# Nanobody mutations against a transposon-transfer assisting protein

The target is a bacterial transposon-transfer assisting protein: MLLPNKLYSYERSSLALMPKILRLIEHQPMQVAELYRAMQQHMDDGTDFMSAMDCLYALQAVDINDEGEVFICLSR

The starting nanobody, numbered sequentially along its chain, is: QVQLQESGGGLVQPGGSLRLSCAASGFTFSRFIMSWVRQAPGEGREWVSSIIGDGSGTYYADSVKGRFTIARDNVKNTLYLLMDSLKSDDTAVYYCARSFFMRHFSSWGQGTQVTVSS

Predicted structure:
Amino acid sequence: MLLPNKLYSYERSSLALMPKILRLIEHQPMQVAELYRAMQQHMDDGTDFMSAMDCLYALQAVDINDEGEVFICLSR
Amino acid sequence: QVQLQESGGGLVQPGGSLRLSCAASGFTFSRFIMSWVRQAPGEGREWVSSIIGDGSGTYYADSVKGRFTIARDNVKNTLYLLMDSLKSDDTAVYYCARSFFMRHFSSWGQGTQVTVSS
């Protein structure tokens, strides 16, 4: 397989989305669907959003409450 | 308490179709990502499909893309999986799951058996 032709598509992947997601929710929780819609302009594929969210959850940076809202989990 | 009850499974011939349903209660259904996960005999669970709470995004495993359709009815609190062009490899117990995202599930039901055999 050839070398990647565009570092930008890799940079626009899950890793690049994570700080943007955190900025959107830094002051208030957001419902998952609201966050998804706000992020659509920054992604080539909705799979990138899902992967970024899985990563943020695994890092314990975000959580979801019983109302379906994503919030920052920054206790330490 | 979160309850998920799958139904609609059965025996079907290759090339056939089935519609699975999952009745949800005990949480605000429309606010959560919902997923279908399946487990074939002697294998681990395999993610099949997910849908965003308002239905704006749907995602499929490569093995089912183009053949399966996930849908939800937020008035009836019901998740669906429409399965077309079924193959023997689709034989599994299908679980409805409330998911955080693609890899993290908070609750799932008891499952419904789908058997594809000639």

All structures here, and all verdicts on whether a mutation strengthens, weakens or preserves binding, are computed rather than measured.

## The CDR3 phenylalanines

The first step, Phe101Val in the binder's CDR3, leaves predicted binding unchanged. The phenylalanine lies against target Met50, Met53, Asp54 and Ile64, whereas valine reaches only Met53 and Asp54. The other contacts seem dispensable in this setting, but nothing is gained, so the starting design remains the baseline.

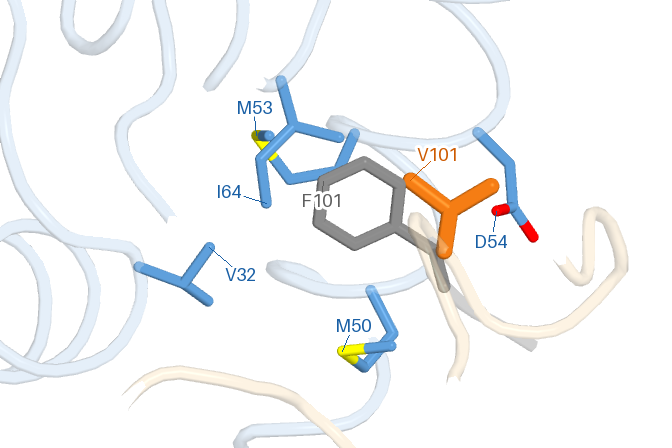
Phe101Val, with the old side chain in gray, the new one in orange, and target Val32, Met50, Met53, Asp54 and Ile64 in blue. Only one of the repeated predictions is pictured each time, with dashes for its possible hydrogen bonds; the text follows the consensus of the predictions, so the two can differ.

Next door, Phe100Val brings a predicted gain. Valine keeps the ring's contacts with target Tyr57 and Ile64. Around it, binder Phe101 trades target Ile64 for Val70, and binder Phe32 picks up Ile64. The smaller side chain may let these rings settle more comfortably. Val100 joins the baseline.

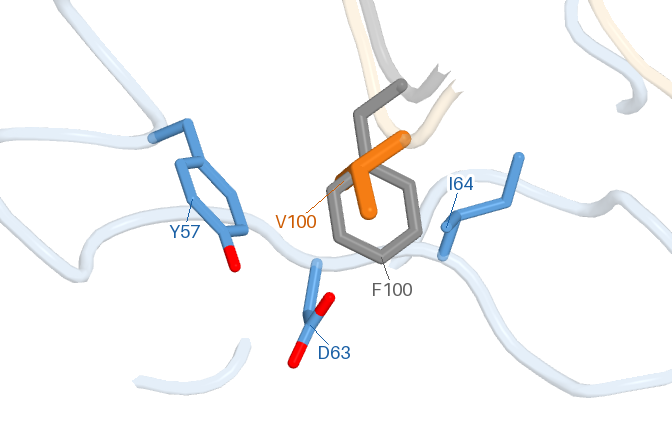
Phe100Val beside target Tyr57, Asp63 and Ile64.

## CDR1 and its surroundings

With Arg31Gln, the modelled interaction gets weaker. The binder's arginine rests on target Gln31 and Glu67 and donates a hydrogen bond to the Glu67 backbone. Glutamine retains only the contact with target Gln31. A long, positive side chain probably suits this acidic loop better than a shorter, neutral one, and Arg31 stays.

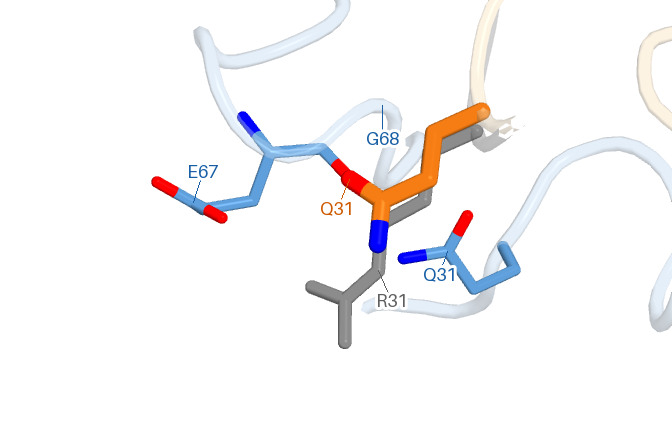
Arg31Gln with target Gln31, Glu67 and Gly68.

The double mutation Ile33Tyr/Gly57Tyr, spanning CDR1 and CDR2, ranks worse. In the baseline, binder Ile33 sits against target Val32 and Met50, while Gly57 just grazes target Tyr36. Neither tyrosine can be placed reliably in the model, so there are no new contacts to interpret. Crowding is plausible, but the loss cannot be assigned to either mutation, and both are dropped.

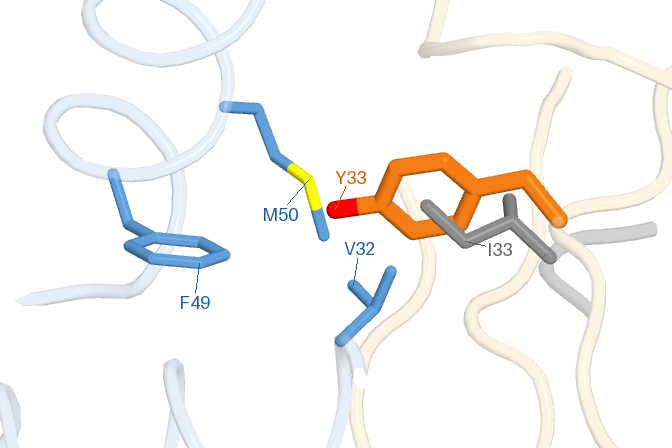
Ile33Tyr near target Val32, Phe49 and Met50.

Phe32Asp is predicted to be damaging. The binder's ring covers target Ile64, Asp66 and Gly68, while aspartate finds no lasting partner. New contacts appear elsewhere, including a hydrogen bond from binder Arg31 to the backbone of target Asp66, but binder Met102 loses its backbone hydrogen bond to target Asp54. The likely cost is lost ring packing, perhaps compounded by a negative charge next to an acidic loop. Phe32 is retained.

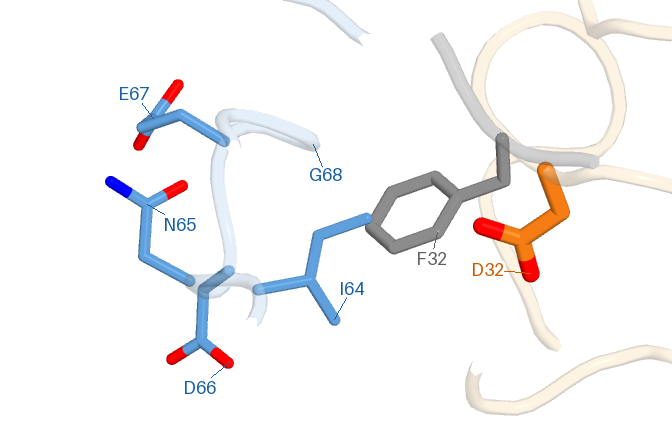
Phe32Asp alongside target Ile64, Asn65, Asp66, Glu67 and Gly68.

## Around target Met50

Tyr59Phe, in CDR2, produces a large predicted gain. The tyrosine hydrogen-bonds to target Tyr36 in the starting model, but in the current baseline it only lies against target Gly46 and Met50. Without the hydroxyl, the ring keeps those contacts and adds Tyr36 and Thr47. Burying a hydroxyl without a good partner is costly, so its removal may allow a closer fit on this patch. Phe59 is carried forward.

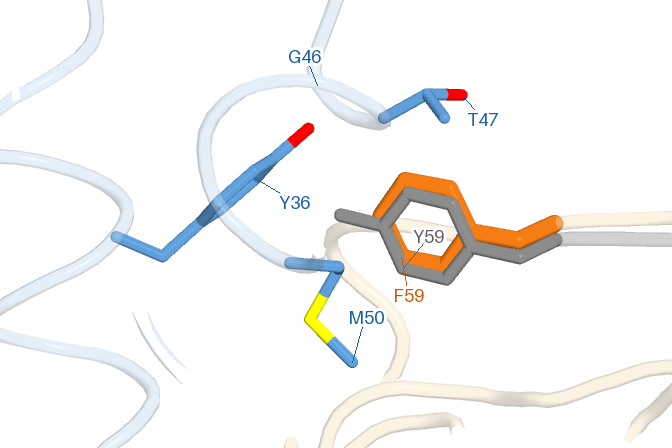
Tyr59Phe among target Tyr36, Gly46, Thr47 and Met50.

Predicted binding is improved by Gly55Glu/Met102Gly. Binder position 55, in CDR2, has no stable contact with the target before or after. At position 102, in CDR3, glycine gives up methionine's packing against target Met50 but keeps the backbone hydrogen bond to target Asp54.

The neighbours also rearrange. Binder Ser50 replaces Ile33 against target Met50, and binder Phe101 leaves target Asp54 while gaining Asp63 and Ile64. Glycine may let CDR3 reseat itself, and glutamate may contribute a longer-range charge effect, but this step cannot separate the two. Both enter the baseline.

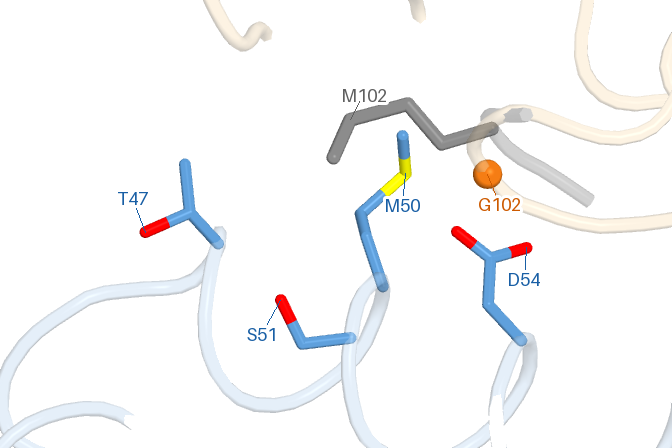
Met102Gly with target Thr47, Met50, Ser51 and Asp54.

Adding a methyl group through Gly102Ala gives a predicted loss. Alanine preserves the backbone hydrogen bond to target Asp54 and touches target Met50. Binder Ile33, Val100 and Arg103 also gain contacts, while binder Ser50 loses target Met50 and Phe101 loses target Ile64. These exchanges do not clearly explain the result, though the loop may prefer a conformation that glycine adopts more easily. Gly102 stays.

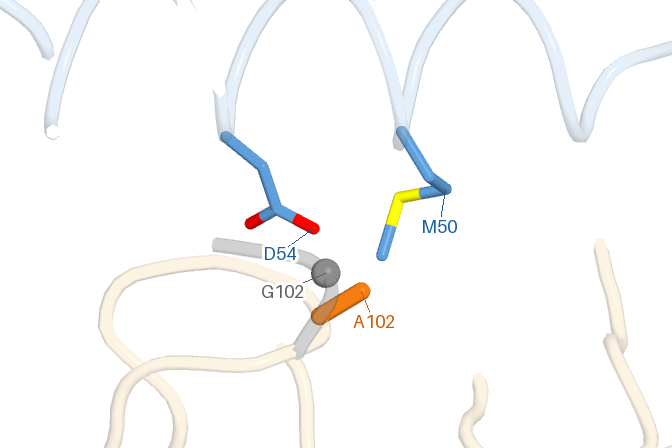
Gly102Ala next to target Met50 and Asp54.

## CDR2 and the helix bearing target Tyr36

Ile52Met is predicted to be tolerated, ranking about level with the baseline. The binder's isoleucine contacts target Ala33 and Tyr36, and methionine keeps both while extending to Val32. Meanwhile, binder Ser50 loses touch with target Met50. Either hydrophobic side chain appears able to cover this helix face, and the baseline keeps Ile52.

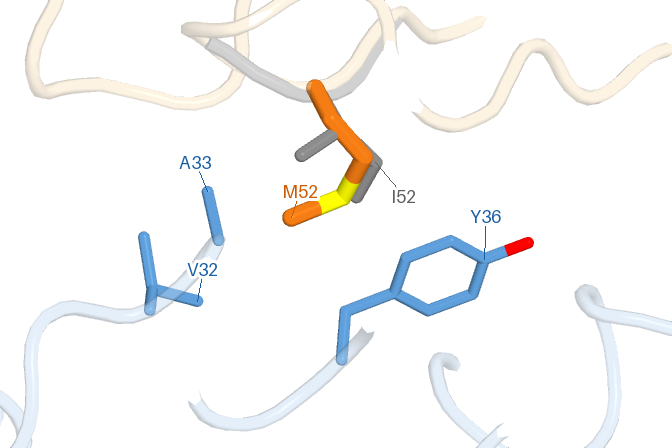
Ile52Met facing target Val32, Ala33 and Tyr36.

Gly57Ala reduces predicted binding. Where glycine only brushes target Tyr36, alanine presses against it, but binder Ser56 loses its own contact with that ring. Binder Ile33 also takes over from Ser50 at target Met50. Even a methyl group may disturb the shape of this turn, which would be consistent with the earlier double mutation containing Gly57Tyr. The glycine is kept.

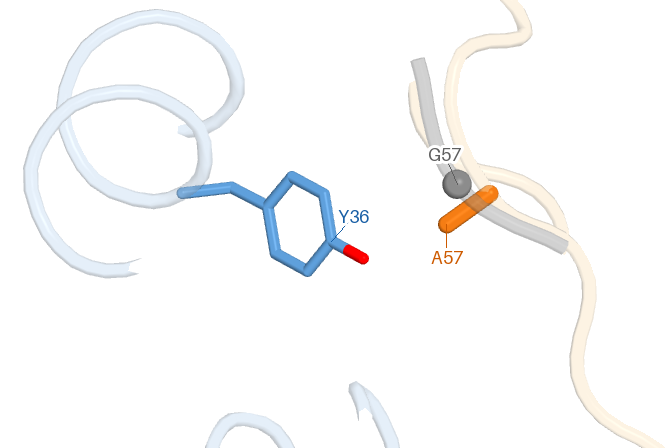
Gly57Ala beside target Tyr36.

With Ile52Thr, the design ranks far worse. Threonine still meets target Tyr36 but no longer reaches Ala33. Taken with the tolerated methionine, this suggests that binder position 52 needs enough nonpolar bulk to span both residues, which the smaller, more polar threonine lacks. Ile52 remains.

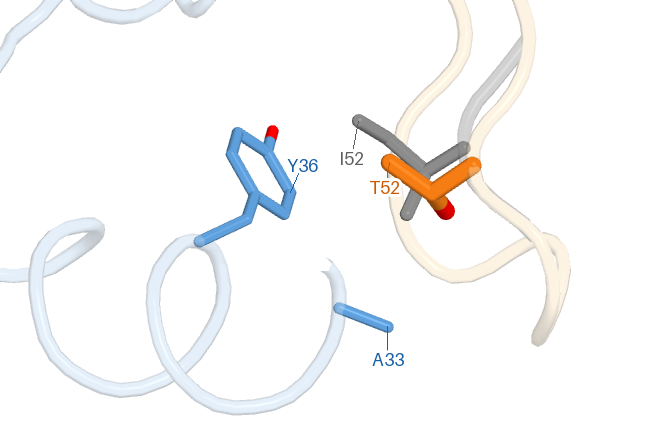
Ile52Thr with target Ala33 and Tyr36.

Ser56Arg/Arg98Asp, pairing CDR2 with CDR3, causes a large predicted loss. Binder Ser56 fits against target Tyr36 and Arg37, whereas arginine there only skims Arg37, a like charge. Binder Arg98 has a glancing contact with target Asp66 that aspartate does not maintain. In addition, binder Gly102 and His104 lose their hydrogen bonds to target Asp54. Each mutation could introduce repulsion, so neither can be blamed alone, and neither is kept.

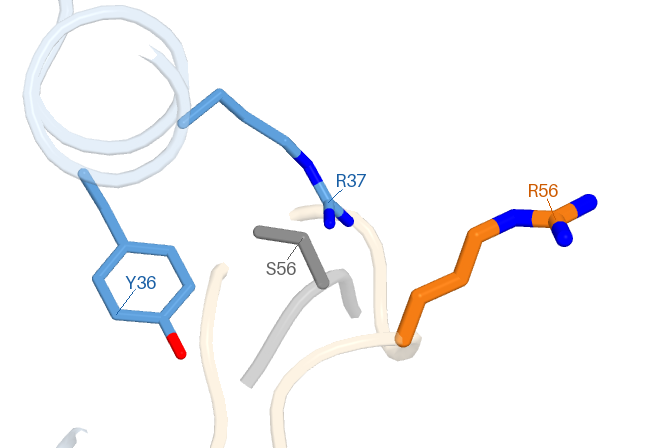
Ser56Arg near target Tyr36 and Arg37.

## The Met50 patch and the acidic loop of the target

Predicted binding is essentially unchanged by Ser50Thr in CDR2. Serine and threonine both rest against target Met50, with no contacts changing elsewhere. There seems to be room for the extra methyl group but no reward for it, so Ser50 stays in the baseline.

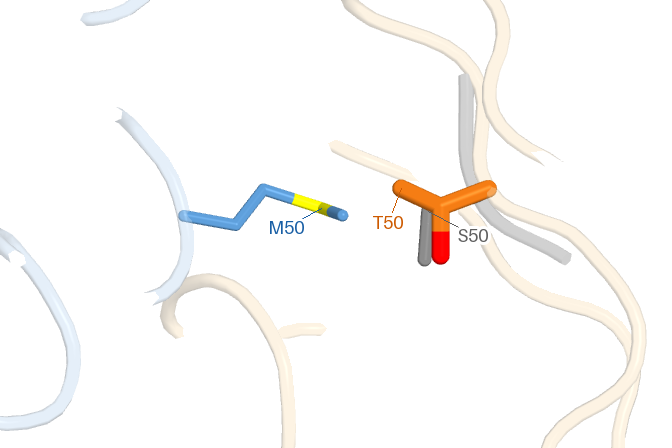
Ser50Thr beside target Met50.

Phe32Arg/Asp54Gln ranks about the same as the baseline. Binder Arg32 replaces the ring's packing with a salt bridge to target Asp66 and a hydrogen bond to the Asn65 backbone, and nearby binder Thr28 gains a hydrogen bond to target Glu67. In CDR2, binder Asp54 touches target Ala33 and forms a salt bridge with Arg37, and glutamine does neither. A gain at one site may offset a loss at the other, although both mutations could simply be neutral. The pair is not adopted.

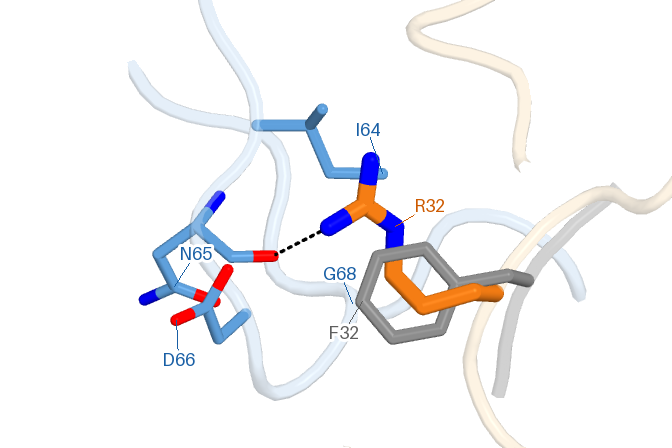
Phe32Arg alongside target Ile64, Asn65, Asp66 and Gly68.

Ser50Trp weakens the modelled interaction. Tryptophan keeps serine's contact with target Met50 and adds Thr47, and binder Ile33 regains Met50, so lost contacts do not account for the outcome. Since threonine is tolerated here, the bulky indole may be too large to fit without strain. The serine is retained.

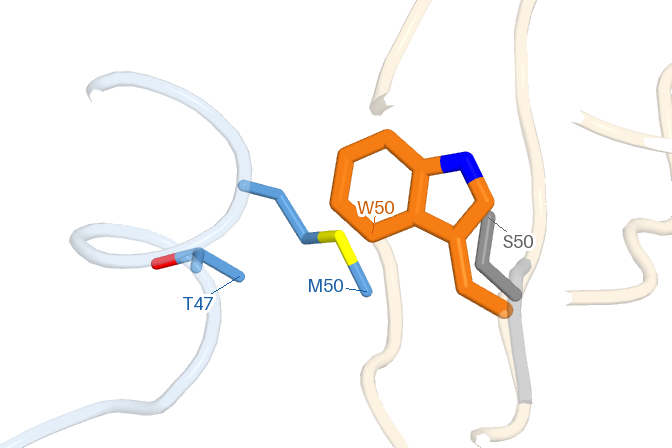
Ser50Trp with target Thr47 and Met50.

A predicted loss follows from Phe59Gln. The binder's ring spans target Tyr36, Gly46, Thr47 and Met50, while glutamine holds only Met50. Both glutamine and tyrosine rank below phenylalanine, suggesting that this patch prefers a broad, wholly nonpolar side chain. Phe59 stays.

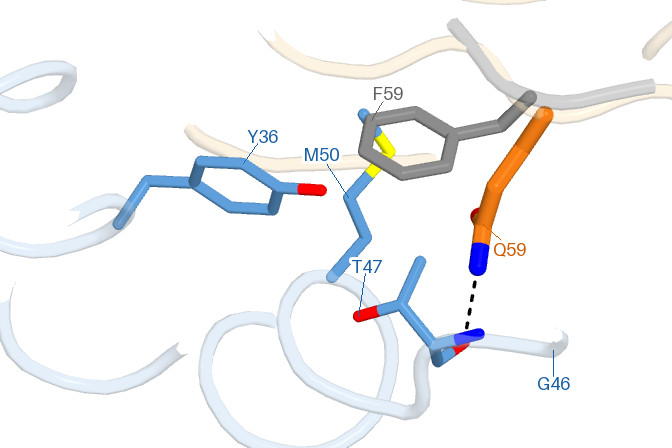
Phe59Gln among target Tyr36, Gly46, Thr47 and Met50.

In CDR1, Phe32Leu is predicted to be damaging. Phenylalanine lies firmly on target Ile64, Asp66 and Gly68, whereas leucine only grazes these residues and Asn65. A new salt bridge between binder Arg98 and target Asp66 does not make up the difference. Hydrophobic character alone appears insufficient: leucine, like aspartate, may lack the reach that phenylalanine and arginine have toward this loop. The mutation is set aside.

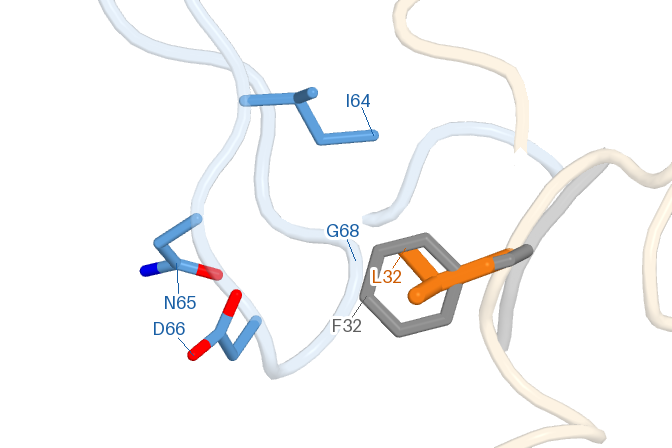
Phe32Leu next to target Ile64, Asn65, Asp66 and Gly68.

## The interface as a whole

The best design carries Gly55Glu/Tyr59Phe/Phe100Val/Met102Gly. It ranks far better than the starting nanobody, and its interface is predicted with confidence.

Its sequence is: QVQLQESGGGLVQPGGSLRLSCAASGFTFSRFIMSWVRQAPGEGREWVSSIIGDESGTFYADSVKGRFTIARDNVKNTLYLLMDSLKSDDTAVYYCARSVFGRHFSSWGQGTQVTVSS

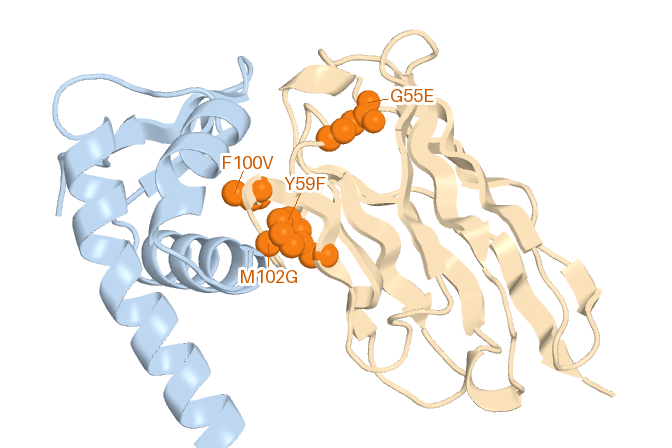
The final complex, with the target in pale blue, the binder in pale orange, and the side chains that differ from the start as orange spheres.

Against the target's helices, the predictions favor well-fitted nonpolar side chains. Binder Phe59 covers target Tyr36, Gly46, Thr47 and Met50, isoleucine or methionine at position 52 spans target Ala33 and Tyr36, and binder Ile33 meets target Val32. Small binder residues suit the spaces nearby: serine or threonine at 50, glycine at 57 and, less certainly, serine at 56. Binder Asp54 adds a salt bridge to target Arg37, though its individual value is untested.

In CDR3, the predictions favor valine over phenylalanine at 100, against target Tyr57, and glycine over alanine at 102. Binder Phe101 nestles among target Met53, Tyr57, Val62, Asp63, Ile64 and Val70, although valine is tolerated there in the starting design. Target Asp54 is the polar anchor, accepting hydrogen bonds from binder His104 and the backbones of Gly102 and Arg103.

At the target's acidic loop, the models prefer arginine to glutamine at binder position 31, and phenylalanine at 32, where arginine is a possible alternative seen only in a double mutation. They argue against shorter side chains at 32, polar groups at 52 or 59, a large ring at 50, added bulk at 57 or 102, and probably like charges facing target Arg37 or Asp66.